Q: The target is the Rpn family recombination-promoting nuclease/putative transposase from Brachyspira catarrhinii, possibly one domain of it.

Target: MLNPFNMSEKAGNKESIVDLKAVTEDGIIVIIEIQTYSTKNFFERTLYYWSKNYSNVLKKGEEYPELKPVISINLIDDILFDKTDNRMHTCYLLKEKNSNKILTDHIQMHYVEIPKFDENADIKKELKNWILFLKSNKEEDMS

Starting binder: MKLYIFYARYNYGGKTRYLRIEVYTDDDDEDSPYALAELAVQLVEQFVPPDATGFEIVLLRRR

Modelled complex:
Amino acid sequence: MLNPFNMSEKAGNKESIVDLKAVTEDGIIVIIEIQTYSTKNFFERTLYYWSKNYSNVLKKGEEYPELKPVISINLIDDILFDKTDNRMHTCYLLKEKNSNKILTDHIQMHYVEIPKFDENADIKKELKNWILFLKSNKEEDMS
Amino acid sequence: MKLYIFYARYNYGGKTRYLRIEVYTDDDDEDSPYALAELAVQLVEQFVPPDATGFEIVLLRRR
Repeated sequence: MLNPFNMSEKAGNKESIVDLKAVTEDGIIVIIEIQTYSTKNFFERTLYYWSKNYSNVLKKGEEYPELKPVISINLIDDILFDKTDNRMHTCYLLKEKNSNKILTDHIQMHYVEIPKFDENADIKKELKNWILFLKSNKEEDMS
Repeated sequence: MKLYIFYARYNYGGKTRYLRIEVYTDDDDEDSPYALAELAVQLVEQFVPPDATGFEIVLLRRR
């Protein structure tokens, strides 16, 4: 399998080079994007992609109780947030401004900043191996 | 761009669970869609329903 980050050069895709969609048996939709680097409107674009998927949850004739959560997971080979925050994974939720009470669980925006990967991170071995694969092939291409 | 549709079966909280996965890829390596489907399972296990164990991936539809 080619490293998805190397595939972006062939496809000419600057931001999204792999597009995965998973649906749980409860109907929860998980959209997954692997992206080479961020641009000025990166967060707005991830939110836009989320909103497209959420607006498409309802089939014709379905009512609002049929809405299902959409969870966005964005793997990015770039630094998105302040470098003083060393966390590779962050999750953004819709919260009331003062109390931090979550309004609804229908939106979760996950960002995984691959350059911040630490081999001692508390993540499962199989996912760790995937992240190492993603980092390793990029370094080899520099040779 | 090719579309591959998978169903993955895994264990979570002592129950068998299922995940439908759509993979869009141009990669010509025939193992690539399976590897990407596995990545989707691992991301869901890590961030959506923790503690999933064991899984099986079956190609249901190609292209």

A: All structures and outcomes here are predictions, so real binding may differ.

Q: What do Arg20→Met, Glu22→Phe and Ser32→Glu do to the binder? Arg20 and Glu22 pair backbones with target Val23 and Lys21, and Ser32 touches target Met1.

A: Computed binding goes down sharply, with no reliable placement on the target. Backbone pairing needs no particular side chain, so the contacts leave the cause unclear.

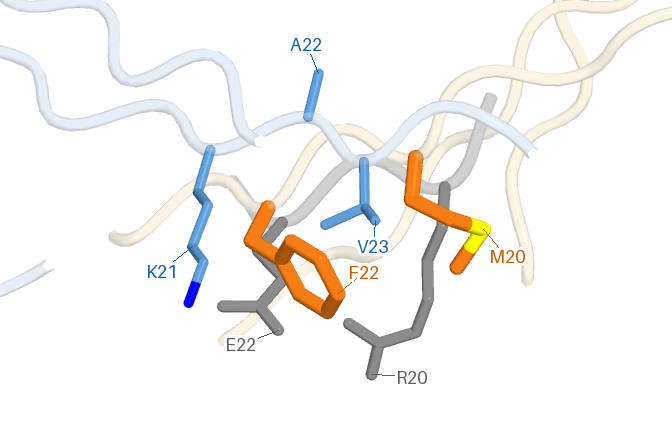
Glu22→Phe and Arg20→Met overlaid near target Lys21 and Val23, with old side chains gray, new ones orange and target residues blue. In every panel, a dashed line is a polar contact in that particular model; some don't hold up in repeat predictions, and the text doesn't count them.

Q: And Val23→Lys, Thr25→Arg and Asp27→Lys? Val23 rests on target Leu20, Thr25 grazes target Met7, and Asp27 hydrogen-bonds to the backbone of target Leu2.

A: This mutant is a much poorer predicted binder, and its position is uncertain. A charge against the greasy target Leu20 may be costly, though the mutations cannot be separated.

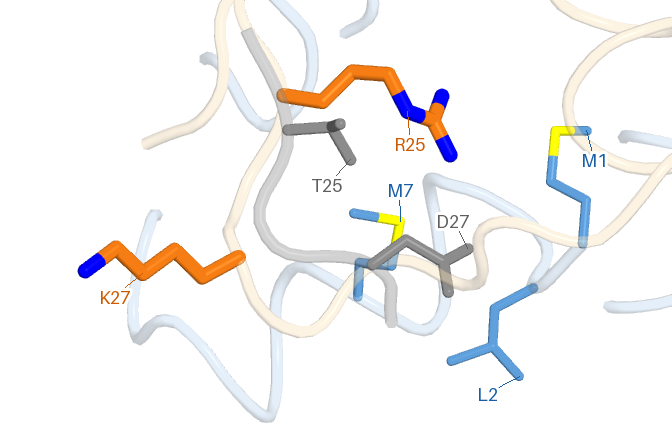
Asp27→Lys and Thr25→Arg overlaid near target Leu2 and Met7.

Q: What about Ile21→Lys, Glu45→Leu and Val48→Ala? Ile21 brushes target Lys21 and Ala22, Glu45 brushes target Lys124, and Val48 sits against target Val30 and Ile71.

A: It ranks far lower, without a dependable binding mode. Shrinking Val48 and charging Ile21 could both remove hydrophobic packing.

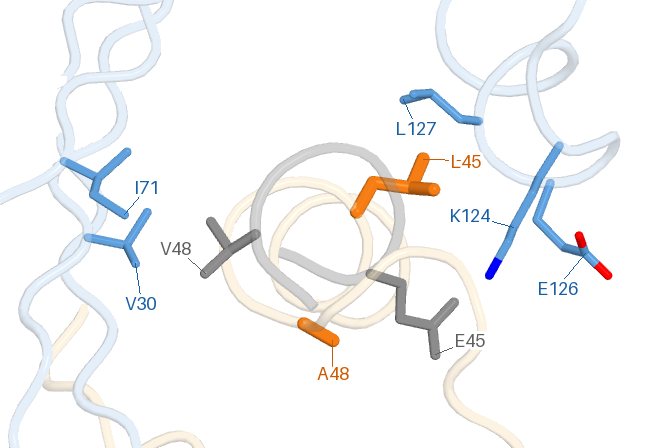
Glu45→Leu and Val48→Ala overlaid near target Val30, Ile71 and Lys124.

Q: How do Leu19→Asp, Phe47→Met and Val48→Leu fare? Leu19 covers target Ala22, Val23 and Thr24; Phe47 meets target Ile73, His89, Val112 and Leu127; Val48 meets target Val30 and Ile71.

A: They are computed to be very unfavorable, and no convincing complex forms. Possibly aspartate suits the largely nonpolar strand contact badly, or the reshaped helix fits less well.

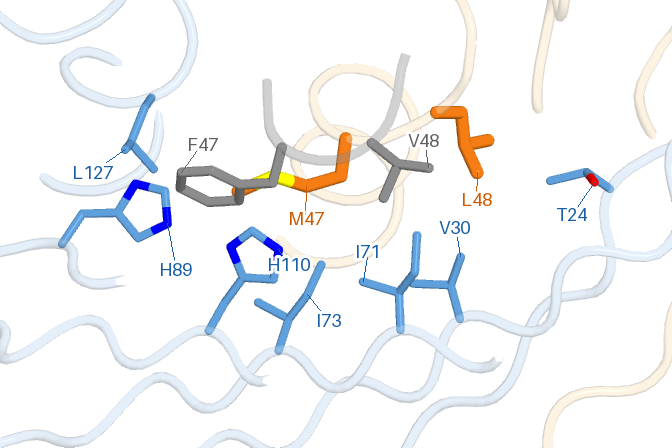
Phe47→Met and Val48→Leu near target Val30, Ile71 and Ile73.

Q: Take Arg17→Phe, Leu19→Ala, Tyr24→Asn and Glu45→Leu. Arg17 salt-bridges to target Glu25 and Asp26, Leu19 covers target Ala22 to Thr24, Tyr24 pairs backbones with target Asp19, and Glu45 grazes target Lys124.

A: Computed binding hardly changes, so the start remains the working design. Phe17 leans on target Glu25, Ala19 keeps only faint contact, Asn24 retains the pairing, and Leu45's backbone bonds to target Lys124. The salt bridges seem dispensable, unless gains elsewhere offset them.

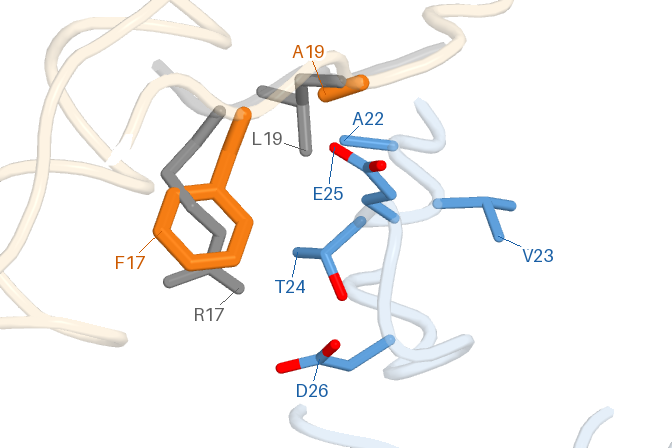
Leu19→Ala and Arg17→Phe beside target Ala22 through Asp26.

Q: What does Leu36→Tyr do? This helix residue lies against target Met1 and Val18.

A: Computed binding goes up greatly, and this becomes the working design. Tyr36 contacts target Pro4 and Val18, while binder Asp27 loses its hydrogen bond and Ser32 leaves target Met1. The larger ring probably fills this hydrophobic patch better.

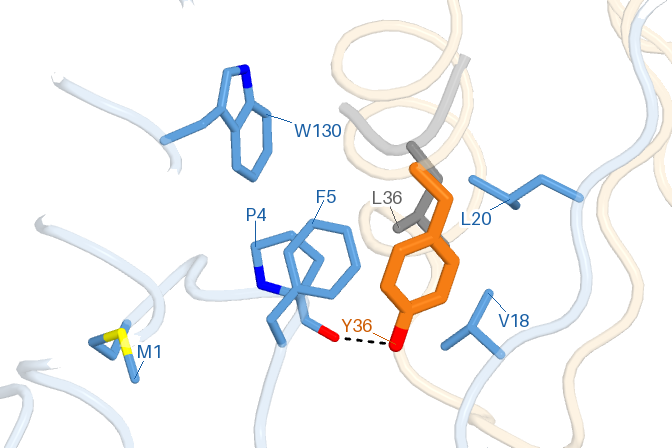
Leu36→Tyr among target Pro4, Val18, Leu20 and Trp130.

Q: And Leu19→Lys, where the leucine now rests on target Ala22 and Thr24?

A: The mutant ranks far lower. Lys19 finds no lasting contact, and binder Arg17 loses its salt bridge to target Asp26. Since alanine is tolerated in combination, charge is a likelier problem than lost bulk.

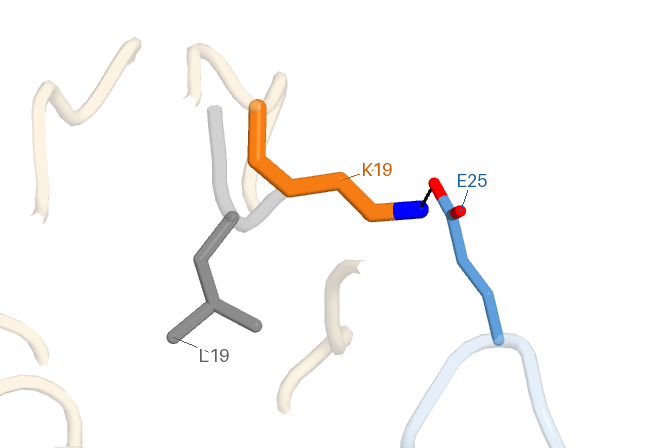
Leu19→Lys overlaid near target Glu25.

Q: What comes of Leu19→Met, Ala40→Val, Gln46→Glu and Phe47→Tyr? Leu19 touches target Ala22 and Thr24, and Ala40 hardly reaches target Leu20 and Ile32. Gln46 contacts target Ile123, Leu127 and the Lys124 backbone; Phe47 meets target Ile73, His89, Val112 and Leu127.

A: This is a better predicted binder, and all four mutations enter the working design. Met19 keeps leucine's partners, Val40 presses on target Leu20 and Ile32, Glu46 keeps its packing but loses the backbone bond, and Tyr47 retains target His89 and Val112. Binder Tyr10 gains a hydrogen bond to the target Glu25 backbone. Fuller packing by valine may help, but no mutation is isolated.

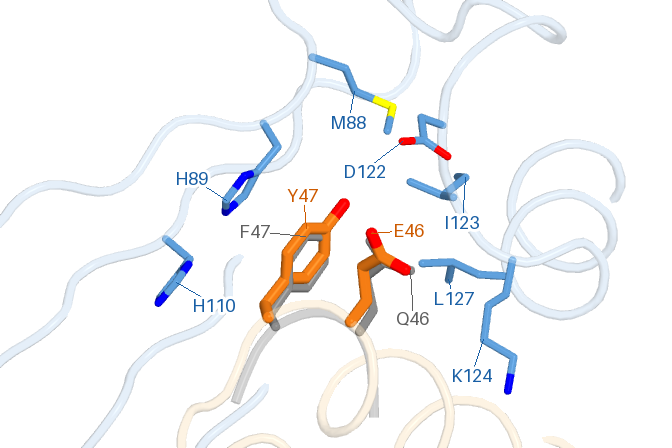
Phe47→Tyr and Gln46→Glu near target His89, Ile123 and Leu127.

Q: Binder Glu38 only skims target Trp130. What does Glu38→Lys do?

A: It is computed to be strongly unfavorable. Lys38 still skims that tryptophan, but the binder shifts and Tyr10 loses its hydrogen bond. So slight a contact does not explain the drop.

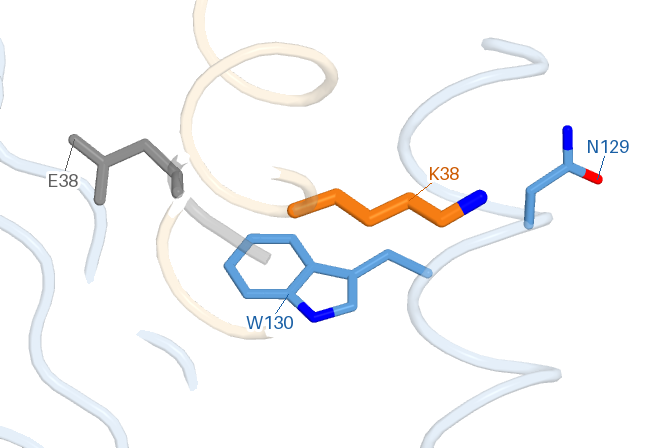
Glu38→Lys overlaid near target Asn129 and Trp130.

Q: How about Arg17→Lys? The arginine leans on target Glu25 and salt-bridges to target Asp26.

A: It ranks about level, and the working design keeps arginine. Lysine makes the same contacts, so either positive side chain appears to suit this acidic loop.

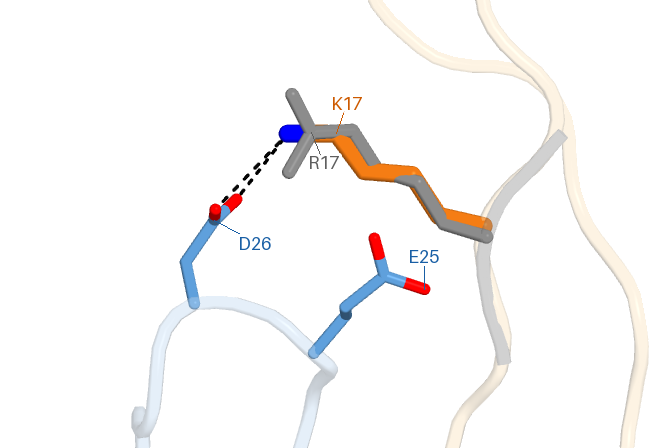
Arg17→Lys beside target Glu25 and Asp26.

Q: Consider Asp27→Glu, Val40→Glu and Tyr47→Thr. Asp27 contacts target Leu2 and Met7, Val40 target Leu20 and Ile32, and Tyr47 target His89 and Val112.

A: Computed binding goes down steeply. Glu27 loses the bond to target Leu2, and Thr47 touches target Ile73 and His110 instead. Glu40 bonds to the target Ala22 backbone but still lies against target Leu20 and Ile32. Burying that charge and removing the ring probably outweigh the new bond.

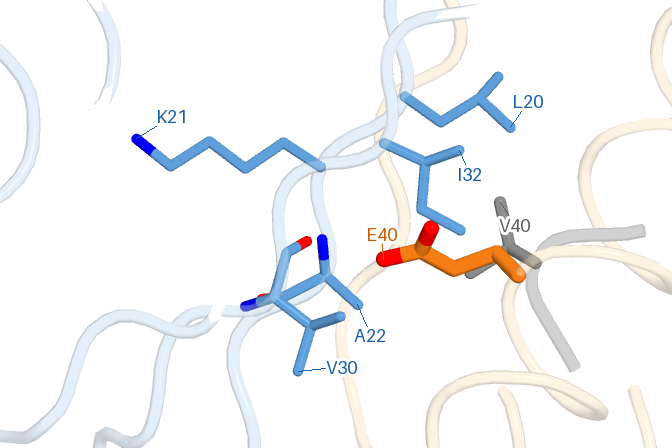
Val40→Glu among target Leu20, Ala22 and Ile32.

Q: What of Arg17→Tyr, Glu22→Ile, Asp27→Tyr and Tyr47→His? In order, the old residues engage target Glu25 and Asp26, the Lys21 backbone, Leu2 and Met7, and His89 and Val112.

A: The result is a far poorer predicted binder that cannot be placed reliably. With changes across the strand, loop and helix, no single cause stands out.

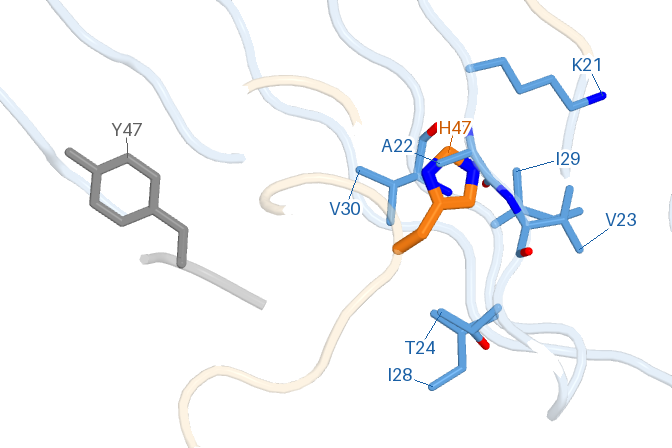
Tyr47→His overlaid near target Ala22, Ile28 and Val30.

Q: What does Glu38→Met do to the faint contact with target Trp130?

A: It ranks far lower, with no trustworthy docking. Both methionine and lysine remove a negative charge, which may matter for reasons the contacts do not show.

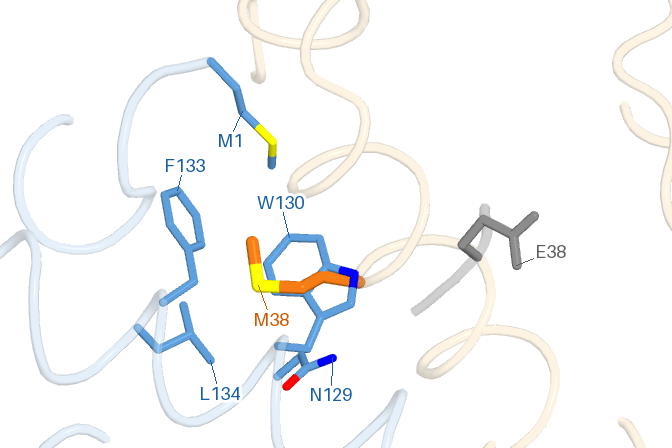
Glu38→Met overlaid near target Trp130 and Phe133.

Q: And Tyr10→Leu, Glu22→Phe and Glu38→Gln? Tyr10 bonds to the target Glu25 backbone, Glu22 pairs with target Lys21, and Glu38 grazes target Trp130.

A: Together they are computed to be highly unfavorable. The binder shifts, and Leu10 and Phe22 lack stable partners, although Gln38 settles against target Trp130. Losing Tyr10's hydroxyl or either glutamate could contribute.

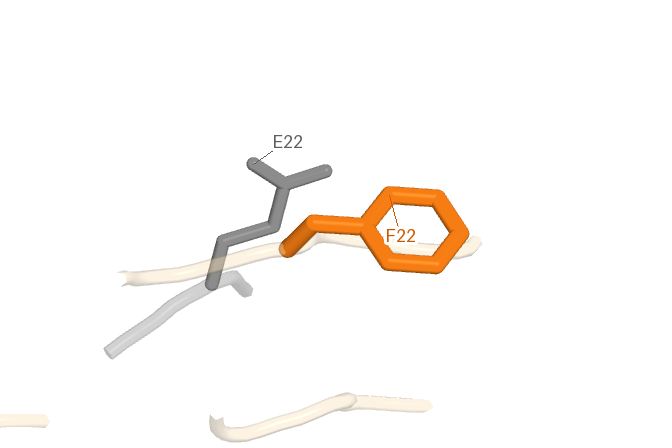
Glu22→Phe in overlay, with no target residue near enough to draw.

Q: What about Ala35→Ser, Tyr36→Ile and Glu46→Ala? Ala35 contacts target Met1 and Trp130; Tyr36 now spans target Met1, Val18, Leu20 and Trp130; Glu46 lies on target Ile123 and Leu127.

A: Computed binding goes down markedly, and the binding mode is unresolved. Losing the ring is a plausible cause, given its advantage over leucine, though the other mutations may contribute.

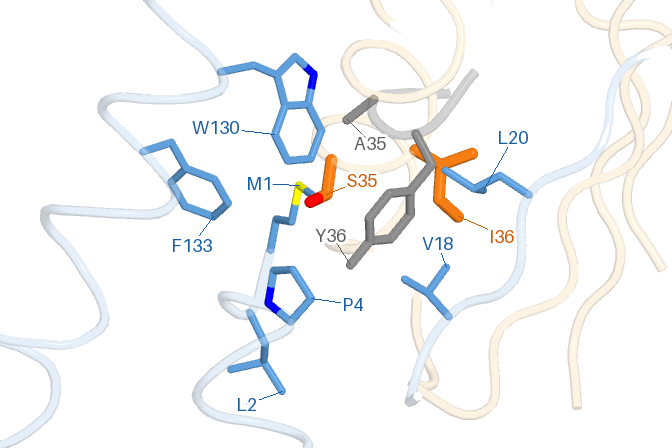
Tyr36→Ile and Ala35→Ser overlaid near target Val18, Leu20 and Trp130.

Q: How do Tyr24→Arg, Ala35→Gly and Pro49→Leu fare? Tyr24 pairs with and rests on target Asp19, Ala35 contacts target Met1 and Trp130, and Pro49 brushes target Ile28 and Gln108.

A: The mutant ranks higher and becomes the working design. Arg24 keeps the backbone pairing, Gly35 grazes target Trp130, and Leu49 grazes target Thr24. Binder Thr25 and Asp26 gain hydrogen bonds to the target Ile17 backbone, while Asp27 and Asp29 release target Met7 and Met1. Longer strand pairing may explain the gain, but credit cannot be assigned to one mutation.

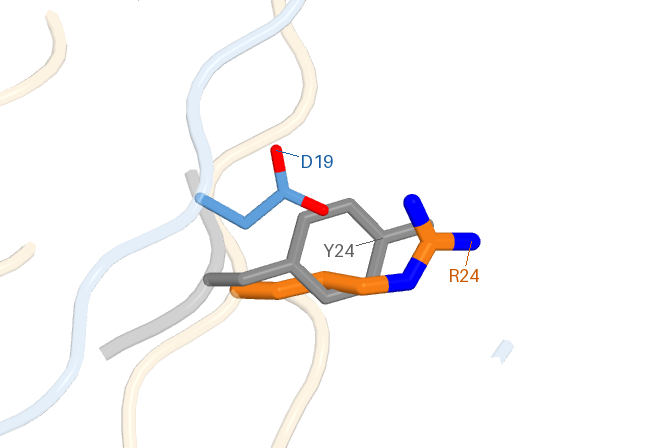
Tyr24→Arg beside target Asp19.

Q: Which design ranks highest overall?

A: That mutant, a far better predicted binder than the start, with a confidently modelled interface.

Final binder: MKLYIFYARYNYGGKTRYMRIEVRTDDDDEDSPYGYAELVVQLVEEYVLPDATGFEIVLLRRR

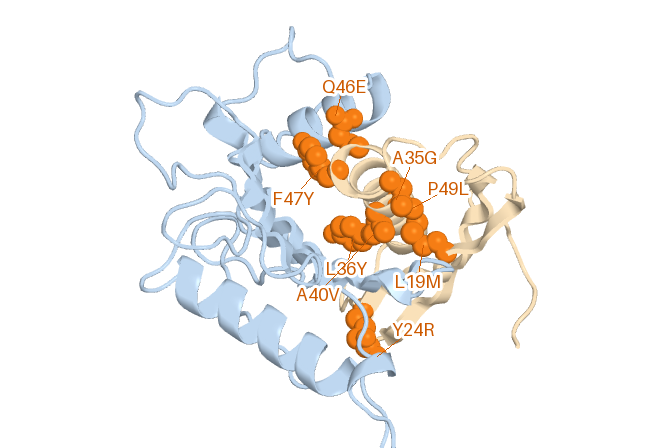
The final complex, with the target pale blue, the binder pale orange and changed side chains as orange spheres.

Q: What does this target want from a binder?

A: The predictions favor a strand, around binder positions 18 to 26, that pairs backbones along target Ile17 to Glu25. On it they favor nonpolar side chains at 19 and 23, while arginine and lysine serve equally at 17, by target Asp26.

They also favor a helix covering the target's hydrophobic face. Tyr36, against target Val18 and Leu20, is the clearest single gain. Binder Leu39, Val40, Leu43, Val44 and Val48 supply nonpolar packing on target Trp130, Ile32, Ile73, Val30 and Ile71, and an aromatic ring at 47 meets target His89 and Val112.

The predictions argue against lysine at 19 and against replacing Glu38, despite its faint contact. Less certainly, since these changes come only in combinations, they disfavor charges at 23 or 40, hydrophobic replacements for Glu22, and smaller side chains at 47 or 48.